Biochemist: The target is a bacterial anti-sigma factor antagonist: MRIDTQKVGAVTVFEPHGPIIQDDAEVFGGRLDQTLRSSMGRLVLDVSGVPYLDSAGLEILADAAKSLQQTGQSLRLSGANETLRTVFDLTELAGMFDHYQDVNTAVRSFL

The starting antibody Fv, numbered sequentially along each chain, is: VH: EVTLKESGPALVKPTQTLTLTCTFSGFTLTRSGAEVGWIRQPPGKALEWLANILGNDKIYYNPSLKNRLTISKDTSKNQVVLTMTNMDPVDTATYYCARASIHYFVVWGQGTMVTVSS VL: DIQMTQSPSSLSASVGDRVTITCLASEDVKGFLAWYQQKPGKAPKLLIYAAYYLHSGVPSRFSGSGSGTDYTLTISSLQPEDFATYYCQQIFSLPLTFGGGTKVEIK

Structure prediction before any mutation:
Amino acid sequence: MRIDTQKVGAVTVFEPHGPIIQDDAEVFGGRLDQTLRSSMGRLVLDVSGVPYLDSAGLEILADAAKSLQQTGQSLRLSGANETLRTVFDLTELAGMFDHYQDVNTAVRSFL
Amino acid sequence: EVTLKESGPALVKPTQTLTLTCTFSGFTLTRSGAEVGWIRQPPGKALEWLANILGNDKIYYNPSLKNRLTISKDTSKNQVVLTMTNMDPVDTATYYCARASIHYFVVWGQGTMVTVSS
Amino acid sequence: DIQMTQSPSSLSASVGDRVTITCLASEDVKGFLAWYQQKPGKAPKLLIYAAYYLHSGVPSRFSGSGSGTDYTLTISSLQPEDFATYYCQQIFSLPLTFGGGTKVEIK
Repeated sequence: MRIDTQKVGAVTVFEPHGPIIQDDAEVFGGRLDQTLRSSMGRLVLDVSGVPYLDSAGLEILADAAKSLQQTGQSLRLSGANETLRTVFDLTELAGMFDHYQDVNTAVRSFL
Repeated sequence: EVTLKESGPALVKPTQTLTLTCTFSGFTLTRSGAEVGWIRQPPGKALEWLANILGNDKIYYNPSLKNRLTISKDTSKNQVVLTMTNMDPVDTATYYCARASIHYFVVWGQGTMVTVSS
Repeated sequence: DIQMTQSPSSLSASVGDRVTITCLASEDVKGFLAWYQQKPGKAPKLLIYAAYYLHSGVPSRFSGSGSGTDYTLTISSLQPEDFATYYCQQIFSLPLTFGGGTKVEIK
């Protein structure tokens, strides 16, 4: 799977492309963990290129959110489509994340 | 490797309470996104969903049966327990437990046949 | 409740045939649909989740398609091990509901 990263000021924008399922979830998880550590948690996860995620993908997001919570931070998601929002609702996980319509709004949440 | 196994009585009399235990390995029911469900199948008939329990303790019951069903977990034993009250001969079925992923039943136990008869 | 109607209820086919099975939901399930295979005396096995994605280890001859209320499972070239009963299931709305099954038999 392709993952784009870029800096917007002091914030890292982490943008995976394609479904986060099976083996791709493992690759995504490793890259996300590495980037969260190097950015000191100042990260926006832009999921606008993600059509679907399975339970492996969900576990990775939940684990990341729990890890950030231990330092008073949150996992910021931008651009979730209707399918992803439904997945979060069906699994009762929507409340674990901070949701933003677009990257710029999510980046500004660090101000 | 994920595995699940159902255990409980093979024969139950009408009006009695059925208790089934699902013992699983290869995952824990404490992680977000983890869930276990129960499904039954009467002989020669289609599958019917009964209940799901999630790692975050959220529980879903089939509304048609919810006043008869109780689901619980014991994470220290890797077990999920289903209790169904007031059994009737129409409840005769194979009962499966399964690991679910976003409510999709990914890995199933072998099933246990429960006959409800006088 | 969302009712799932499968057709046909049974079919006969030969090894190598292309087989299609349909599943009609009483309401839009937004692609939140699974397909299972069940052999006699065995537990079901997941084939396809979210209408389109093959579960790990499932042969590529299986595929899922459709949207809204209409979904299809296709076996591009039937193999001896594919003679089984197939079930669809929606997970969009509670209660989770299964189709009535489609039995695929040897011709």

Structural biologist: All structures and binding effects here are model predictions, not experimental findings.

Biochemist: In the first trial, do VH Ser32 to Pro and VH His103 to Phe weaken the interaction?

Structural biologist: Yes, the predicted interaction is far weaker. Originally, VH Ser32 hydrogen-bonds to target Lys66 and touches Leu93, while VH His103 bonds to the backbone of target Leu90. The variant cannot be placed reliably, and neither mutation can be blamed alone.

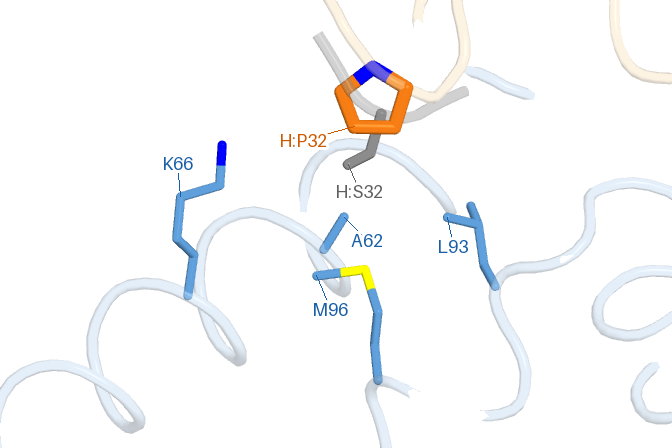
VH Ser32 to Pro near target Lys66 and Leu93, with the old side chain gray, the new one orange and target residues blue. Each close-up shows one of several predicted models, with close polar atoms joined by dashes; the description keeps to bonds found in a majority of the models.

Biochemist: What do VH Tyr104 to Leu and VL Tyr53 to Leu do to affinity?

Structural biologist: They sharply lower predicted affinity. VH Tyr104 only grazes target Tyr52, but VL Tyr53 lies against target Pro19, Ile21 and Tyr52. Leucine may cover that patch poorly, though no dependable complex emerges to confirm it.

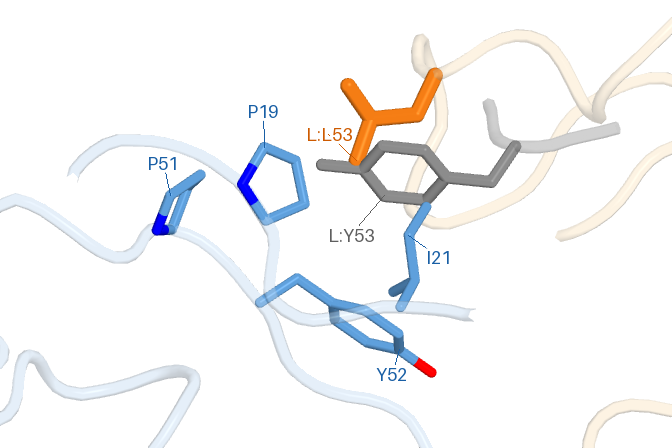
VL Tyr53 to Leu beside target Pro19, Ile21 and Tyr52.

Biochemist: Assume VH His103 to Tyr, VL Tyr49 to His and VL Tyr53 to Ile are introduced. Is binding predicted to drop?

Structural biologist: Yes, it is predicted to drop steeply, leaving the binding arrangement uncertain. Both VL tyrosines normally meet target Tyr52, so disrupting that aromatic cluster may contribute.

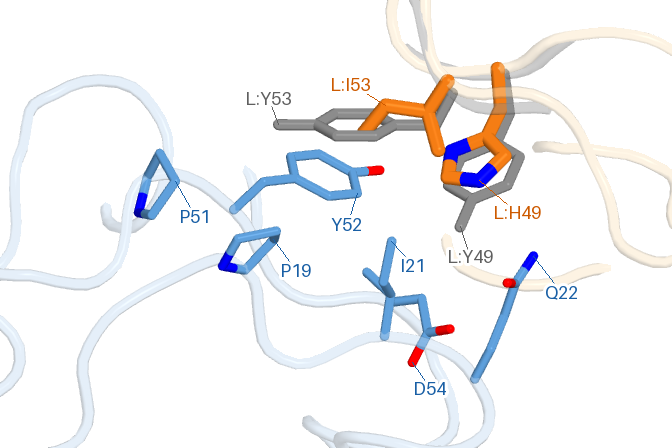
VL Tyr49 to His and Tyr53 to Ile, overlaid on the earlier pose near target Ile21 and Tyr52.

Biochemist: Do VH Ser32 to Lys, VH His103 to Met and VL Tyr49 to Ala weaken the interaction?

Structural biologist: Yes, severely, according to the model. The original side chains contact target Lys66, Leu90 and Tyr52, respectively. Without a credible bound structure, their contributions cannot be separated.

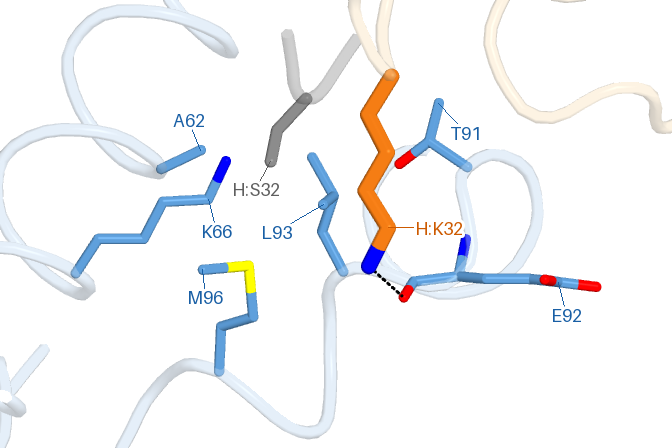
VH Ser32 to Lys near target Lys66 and Leu93.

Biochemist: What does VH Arg99 to Lys do to affinity?

Structural biologist: Nothing meaningful; predicted affinity holds steady. The salt bridge to target Glu59 disappears, as does the bond from VH Ser32 to target Lys66, suggesting neither is essential. Arginine stays.

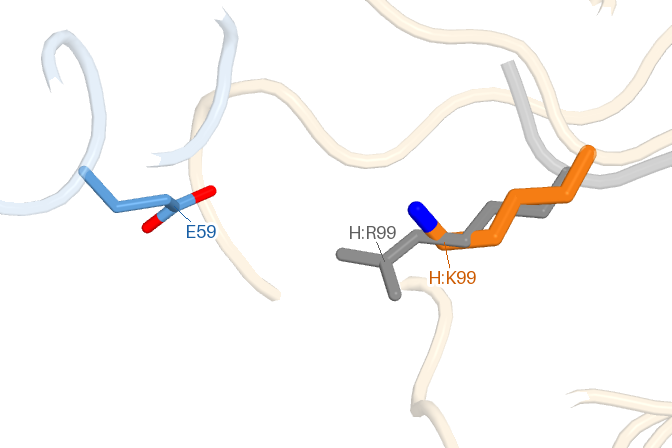
VH Arg99 to Lys beside target Glu59.

Biochemist: Suppose the mutation is VL Phe32 to Asn. Is binding expected to fall?

Structural biologist: Yes, a large fall is expected, with no convincing placement on the target. The ring covers target Thr83, Thr86, Val87 and Leu90, a helical surface that small, polar asparagine probably cannot bury.

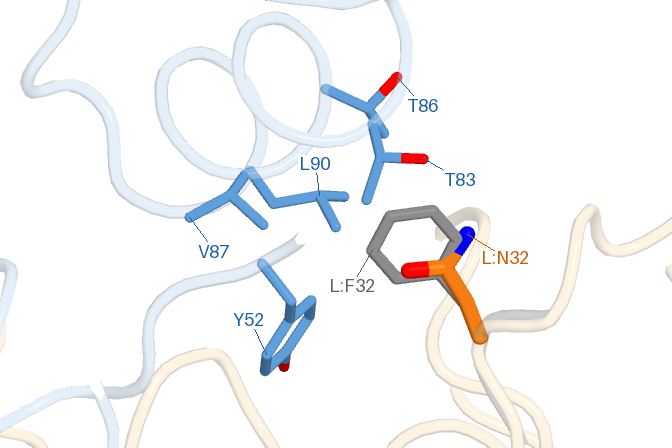
VL Phe32 to Asn, overlaid on the earlier pose near target Thr83, Thr86, Val87 and Leu90.

Biochemist: Do VL Tyr53 to Ser and VL Phe92 to Val weaken the interaction?

Structural biologist: Yes, the computed interaction is much weaker. They remove one ring from target Pro19, Ile21 and Tyr52, and another from target Thr86. Lost packing is plausible, but the new geometry is unresolved.

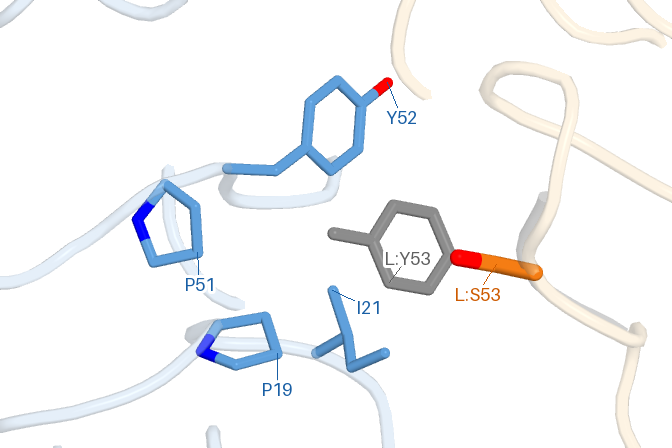
VL Tyr53 to Ser, overlaid on the earlier pose near target Pro19, Ile21 and Tyr52.

Biochemist: What does VH Ser101 to Asp do to affinity?

Structural biologist: It raises predicted affinity, replacing the start as the best design so far. Aspartate keeps serine's hydrogen bonds to target Ser55 and its backbone and adds packing there, while VH Lys58 gains a salt bridge to target Glu92. These gains apparently outweigh the nearby negative charge of target Asp54 and lost bonds to target Lys66 and Leu90.

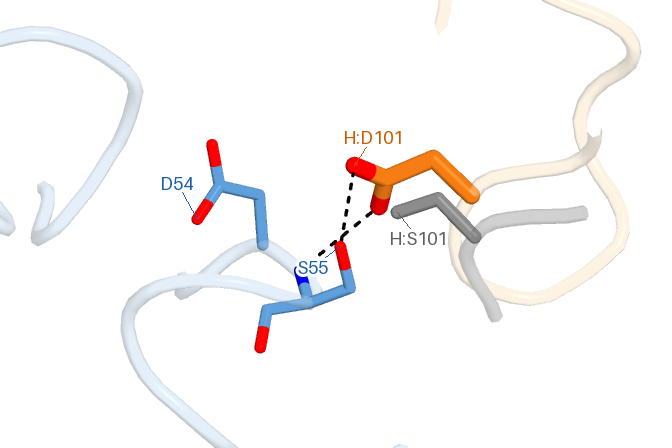
VH Ser101 to Asp beside target Asp54 and Ser55.

Biochemist: Add VH Tyr60 to Phe, VL Ser56 to Ala and VL Phe92 to Trp to that design. Is binding predicted to drop?

Structural biologist: Yes, it is predicted to drop. VH Tyr60 loses the hydroxyl that bonds to target Glu92, one possible cause. VL position 56 still skims target Gln22, and the tryptophan preserves packing against target Thr86.

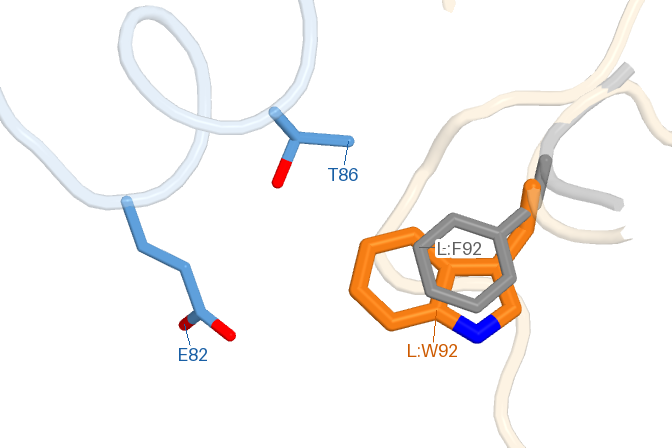
VL Phe92 to Trp near target Glu82 and Thr86.

Biochemist: Does VL Tyr49 to Lys weaken the interaction?

Structural biologist: Yes, it greatly weakens the modelled interaction. This framework tyrosine rests against target Tyr52, whereas lysine merely brushes target Asp54. A flexible charged chain seems a poor substitute for aromatic packing.

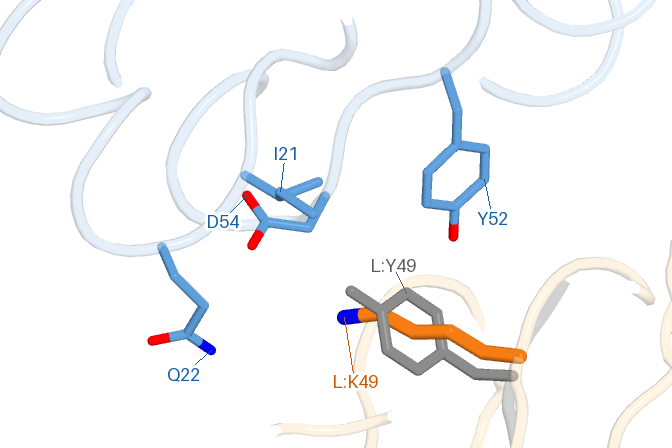
VL Tyr49 to Lys near target Tyr52 and Asp54.

Biochemist: What does VH Arg99 to Asn do to affinity?

Structural biologist: Predicted affinity is essentially unchanged. In this design arginine hardly reaches target Ser55, and asparagine makes no lasting contact, so there seems little to lose.

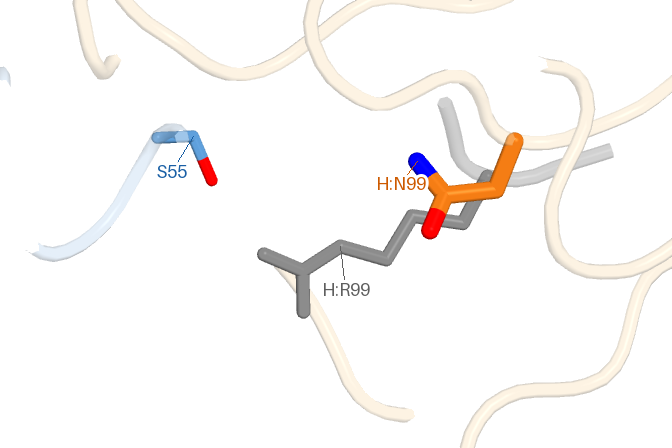
VH Arg99 to Asn near target Ser55.

Biochemist: Assume VH Ser32 to Pro, VL His55 to Gln and VL Phe92 to Ile. Is binding predicted to drop?

Structural biologist: No, it is predicted to rise, and all three carry forward. Proline settles against target Ala62 and Leu93, replacing serine's glancing contacts. Glutamine just reaches target Gln22, and isoleucine touches target Thr86 more lightly than phenylalanine. Proline's nonpolar packing may help, but it also appears in the first trial's much weaker prediction, so context seems to matter.

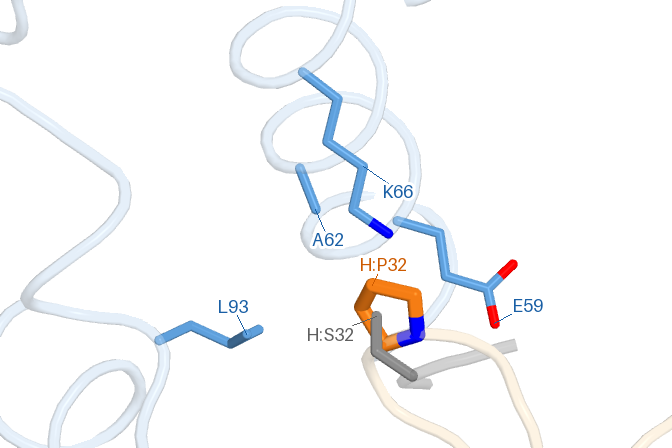
VH Ser32 to Pro near target Ala62 and Leu93.

Biochemist: Do VH Gly33 to Leu and VL Ile92 to Leu weaken the interaction?

Structural biologist: No, the predicted interaction tightens greatly, making this the best design so far. Where glycine scarcely meets target Ser55, VH Leu33 nestles against target Ser55, Leu58 and Glu59, and its backbone bonds to that glutamate. VL position 92 remains peripheral. Filling space along the helix probably outweighs losses elsewhere, including VH Tyr60's bond to target Glu92, although neither mutation is tested alone.

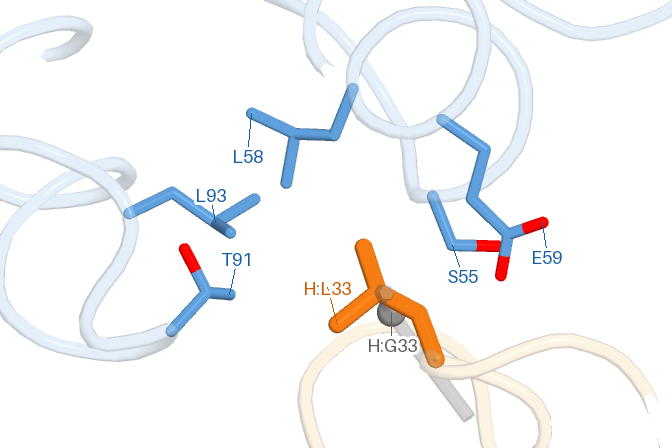
VH Gly33 to Leu beside target Ser55, Leu58 and Glu59.

Biochemist: What do VH Arg31 to Glu and VH Leu33 to Val do to affinity?

Structural biologist: They lower computed affinity. Arginine's salt bridges to target Glu59 and Asp63 give way to a negative charge beside Glu59. Valine keeps leucine's packing partners but loses the backbone bond. Either change could contribute.

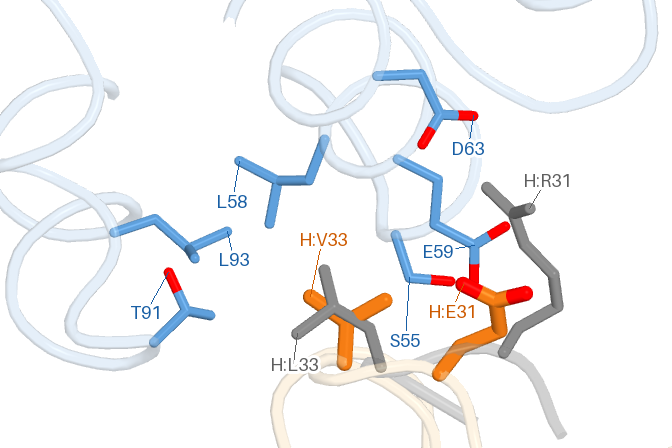
VH Arg31 to Glu and Leu33 to Val near target Leu58, Glu59 and Asp63.

Biochemist: With VL Ala50 to Trp, is binding expected to fall?

Structural biologist: Yes, it is expected to fall. Tryptophan retains alanine's contact with target Tyr52 and also reaches target Thr83, so the contacts do not explain the decline.

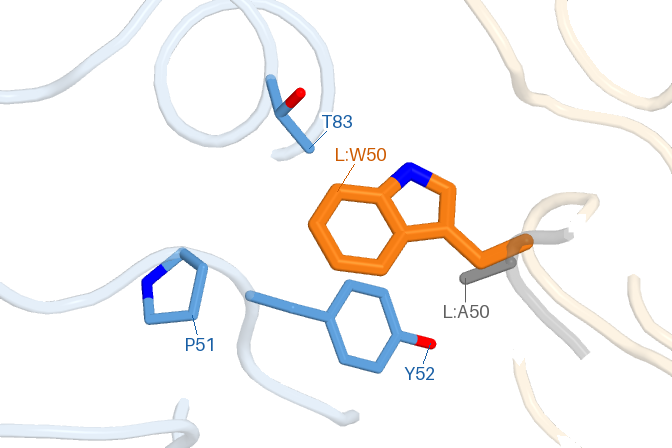
VL Ala50 to Trp near target Tyr52 and Thr83.

Biochemist: Do VH Ile59 to Lys and VL Ala51 to Leu weaken the interaction?

Structural biologist: No, the modelled interaction is essentially unaffected. Neither position consistently touches the target before or after, and neither mutation is kept.

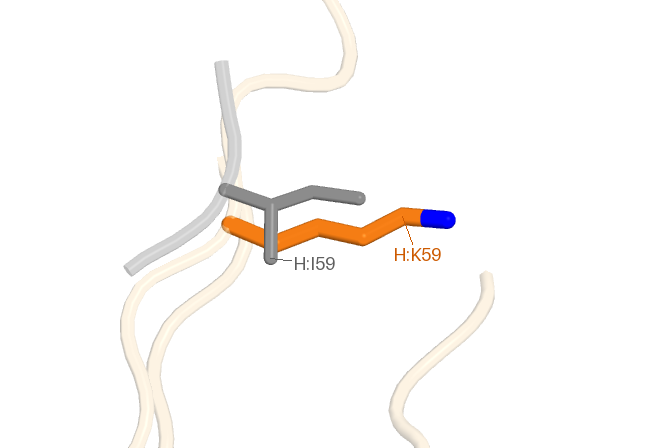
VH Ile59 to Lys, with no target residue close enough to draw.

Biochemist: What do VH Pro32 to Lys and VH Leu54 to Arg do to affinity?

Structural biologist: Predicted affinity stays level, so neither is adopted. Proline's contacts are now faint, and leucine has no steady ones. Lysine's backbone bonds to target Glu59, while arginine bonds to target Leu90's backbone and meets Thr91. Why these additions bring no gain is unclear.

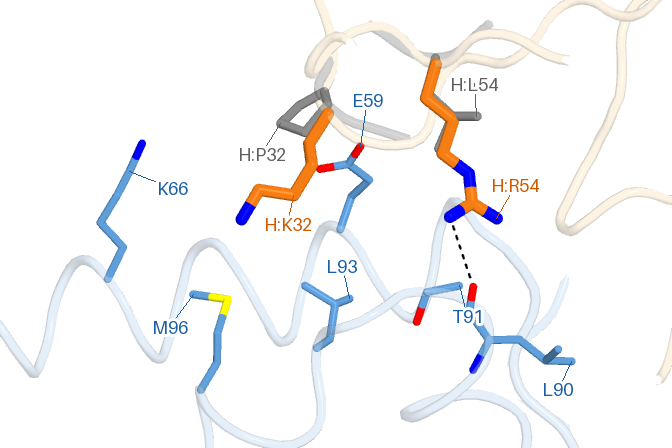
VH Pro32 to Lys and Leu54 to Arg near target Glu59, Leu90 and Thr91.

Biochemist: Assume VH His103 to Phe, VL Val29 to Ile and VL Leu92 to Tyr. Is binding predicted to drop?

Structural biologist: Yes, it is predicted to drop. Phenylalanine reaches target Leu90, which histidine no longer contacts, and tyrosine firms up a light contact with target Thr86. VL position 29 stays off the interface. The added packing leaves the loss unexplained.

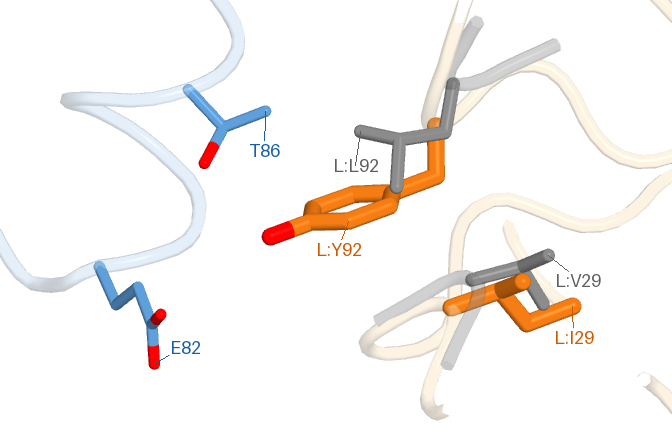
VL Leu92 to Tyr and Val29 to Ile, with target Glu82 and Thr86.

Biochemist: Which design is best overall?

Structural biologist: The one combining VH Ser32 to Pro, Gly33 to Leu and Ser101 to Asp with VL His55 to Gln and Phe92 to Leu. It has a confidently modelled interface and is predicted to bind far better than the start: VH: EVTLKESGPALVKPTQTLTLTCTFSGFTLTRPLAEVGWIRQPPGKALEWLANILGNDKIYYNPSLKNRLTISKDTSKNQVVLTMTNMDPVDTATYYCARADIHYFVVWGQGTMVTVSS VL: DIQMTQSPSSLSASVGDRVTITCLASEDVKGFLAWYQQKPGKAPKLLIYAAYYLQSGVPSRFSGSGSGTDYTLTISSLQPEDFATYYCQQILSLPLTFGGGTKVEIK

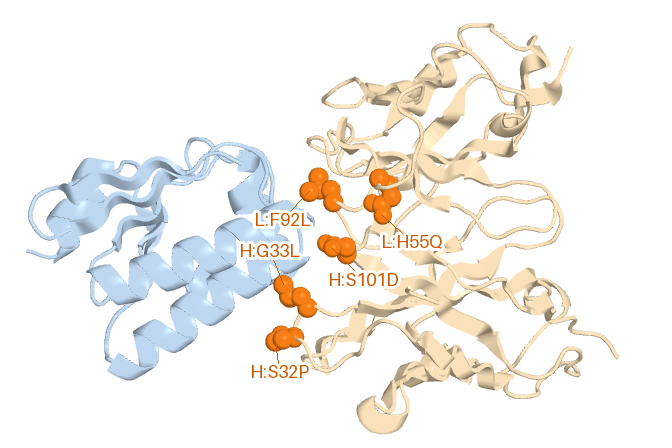
The final complex, with the target pale blue, the binder pale orange and side chains differing from the start as orange spheres.

Biochemist: What does this target want from a binder?

Structural biologist: The predictions favor aromatic rings at VL Phe32, against the target helix from Thr83 to Leu90, and VL Tyr49, against target Tyr52. VL Tyr53 probably belongs with them, though it only changes alongside other residues. Neighboring VL position 50 does better as alanine than tryptophan.

In VH, they favor hydrogen-bonding Asp101 at target Ser55 and, on evidence from paired mutations, hydrophobic Leu33 against target Leu58 and positive Arg31 facing target Glu59 and Asp63. VH Ile102 adds packing, while VH Lys58 and VL Lys30 pair with target Glu92 and Glu82, respectively, though none of these three is varied. The predictions argue against stripping the central aromatic rings, placing an acid at VH position 31, or assuming that extra contacts mean tighter binding.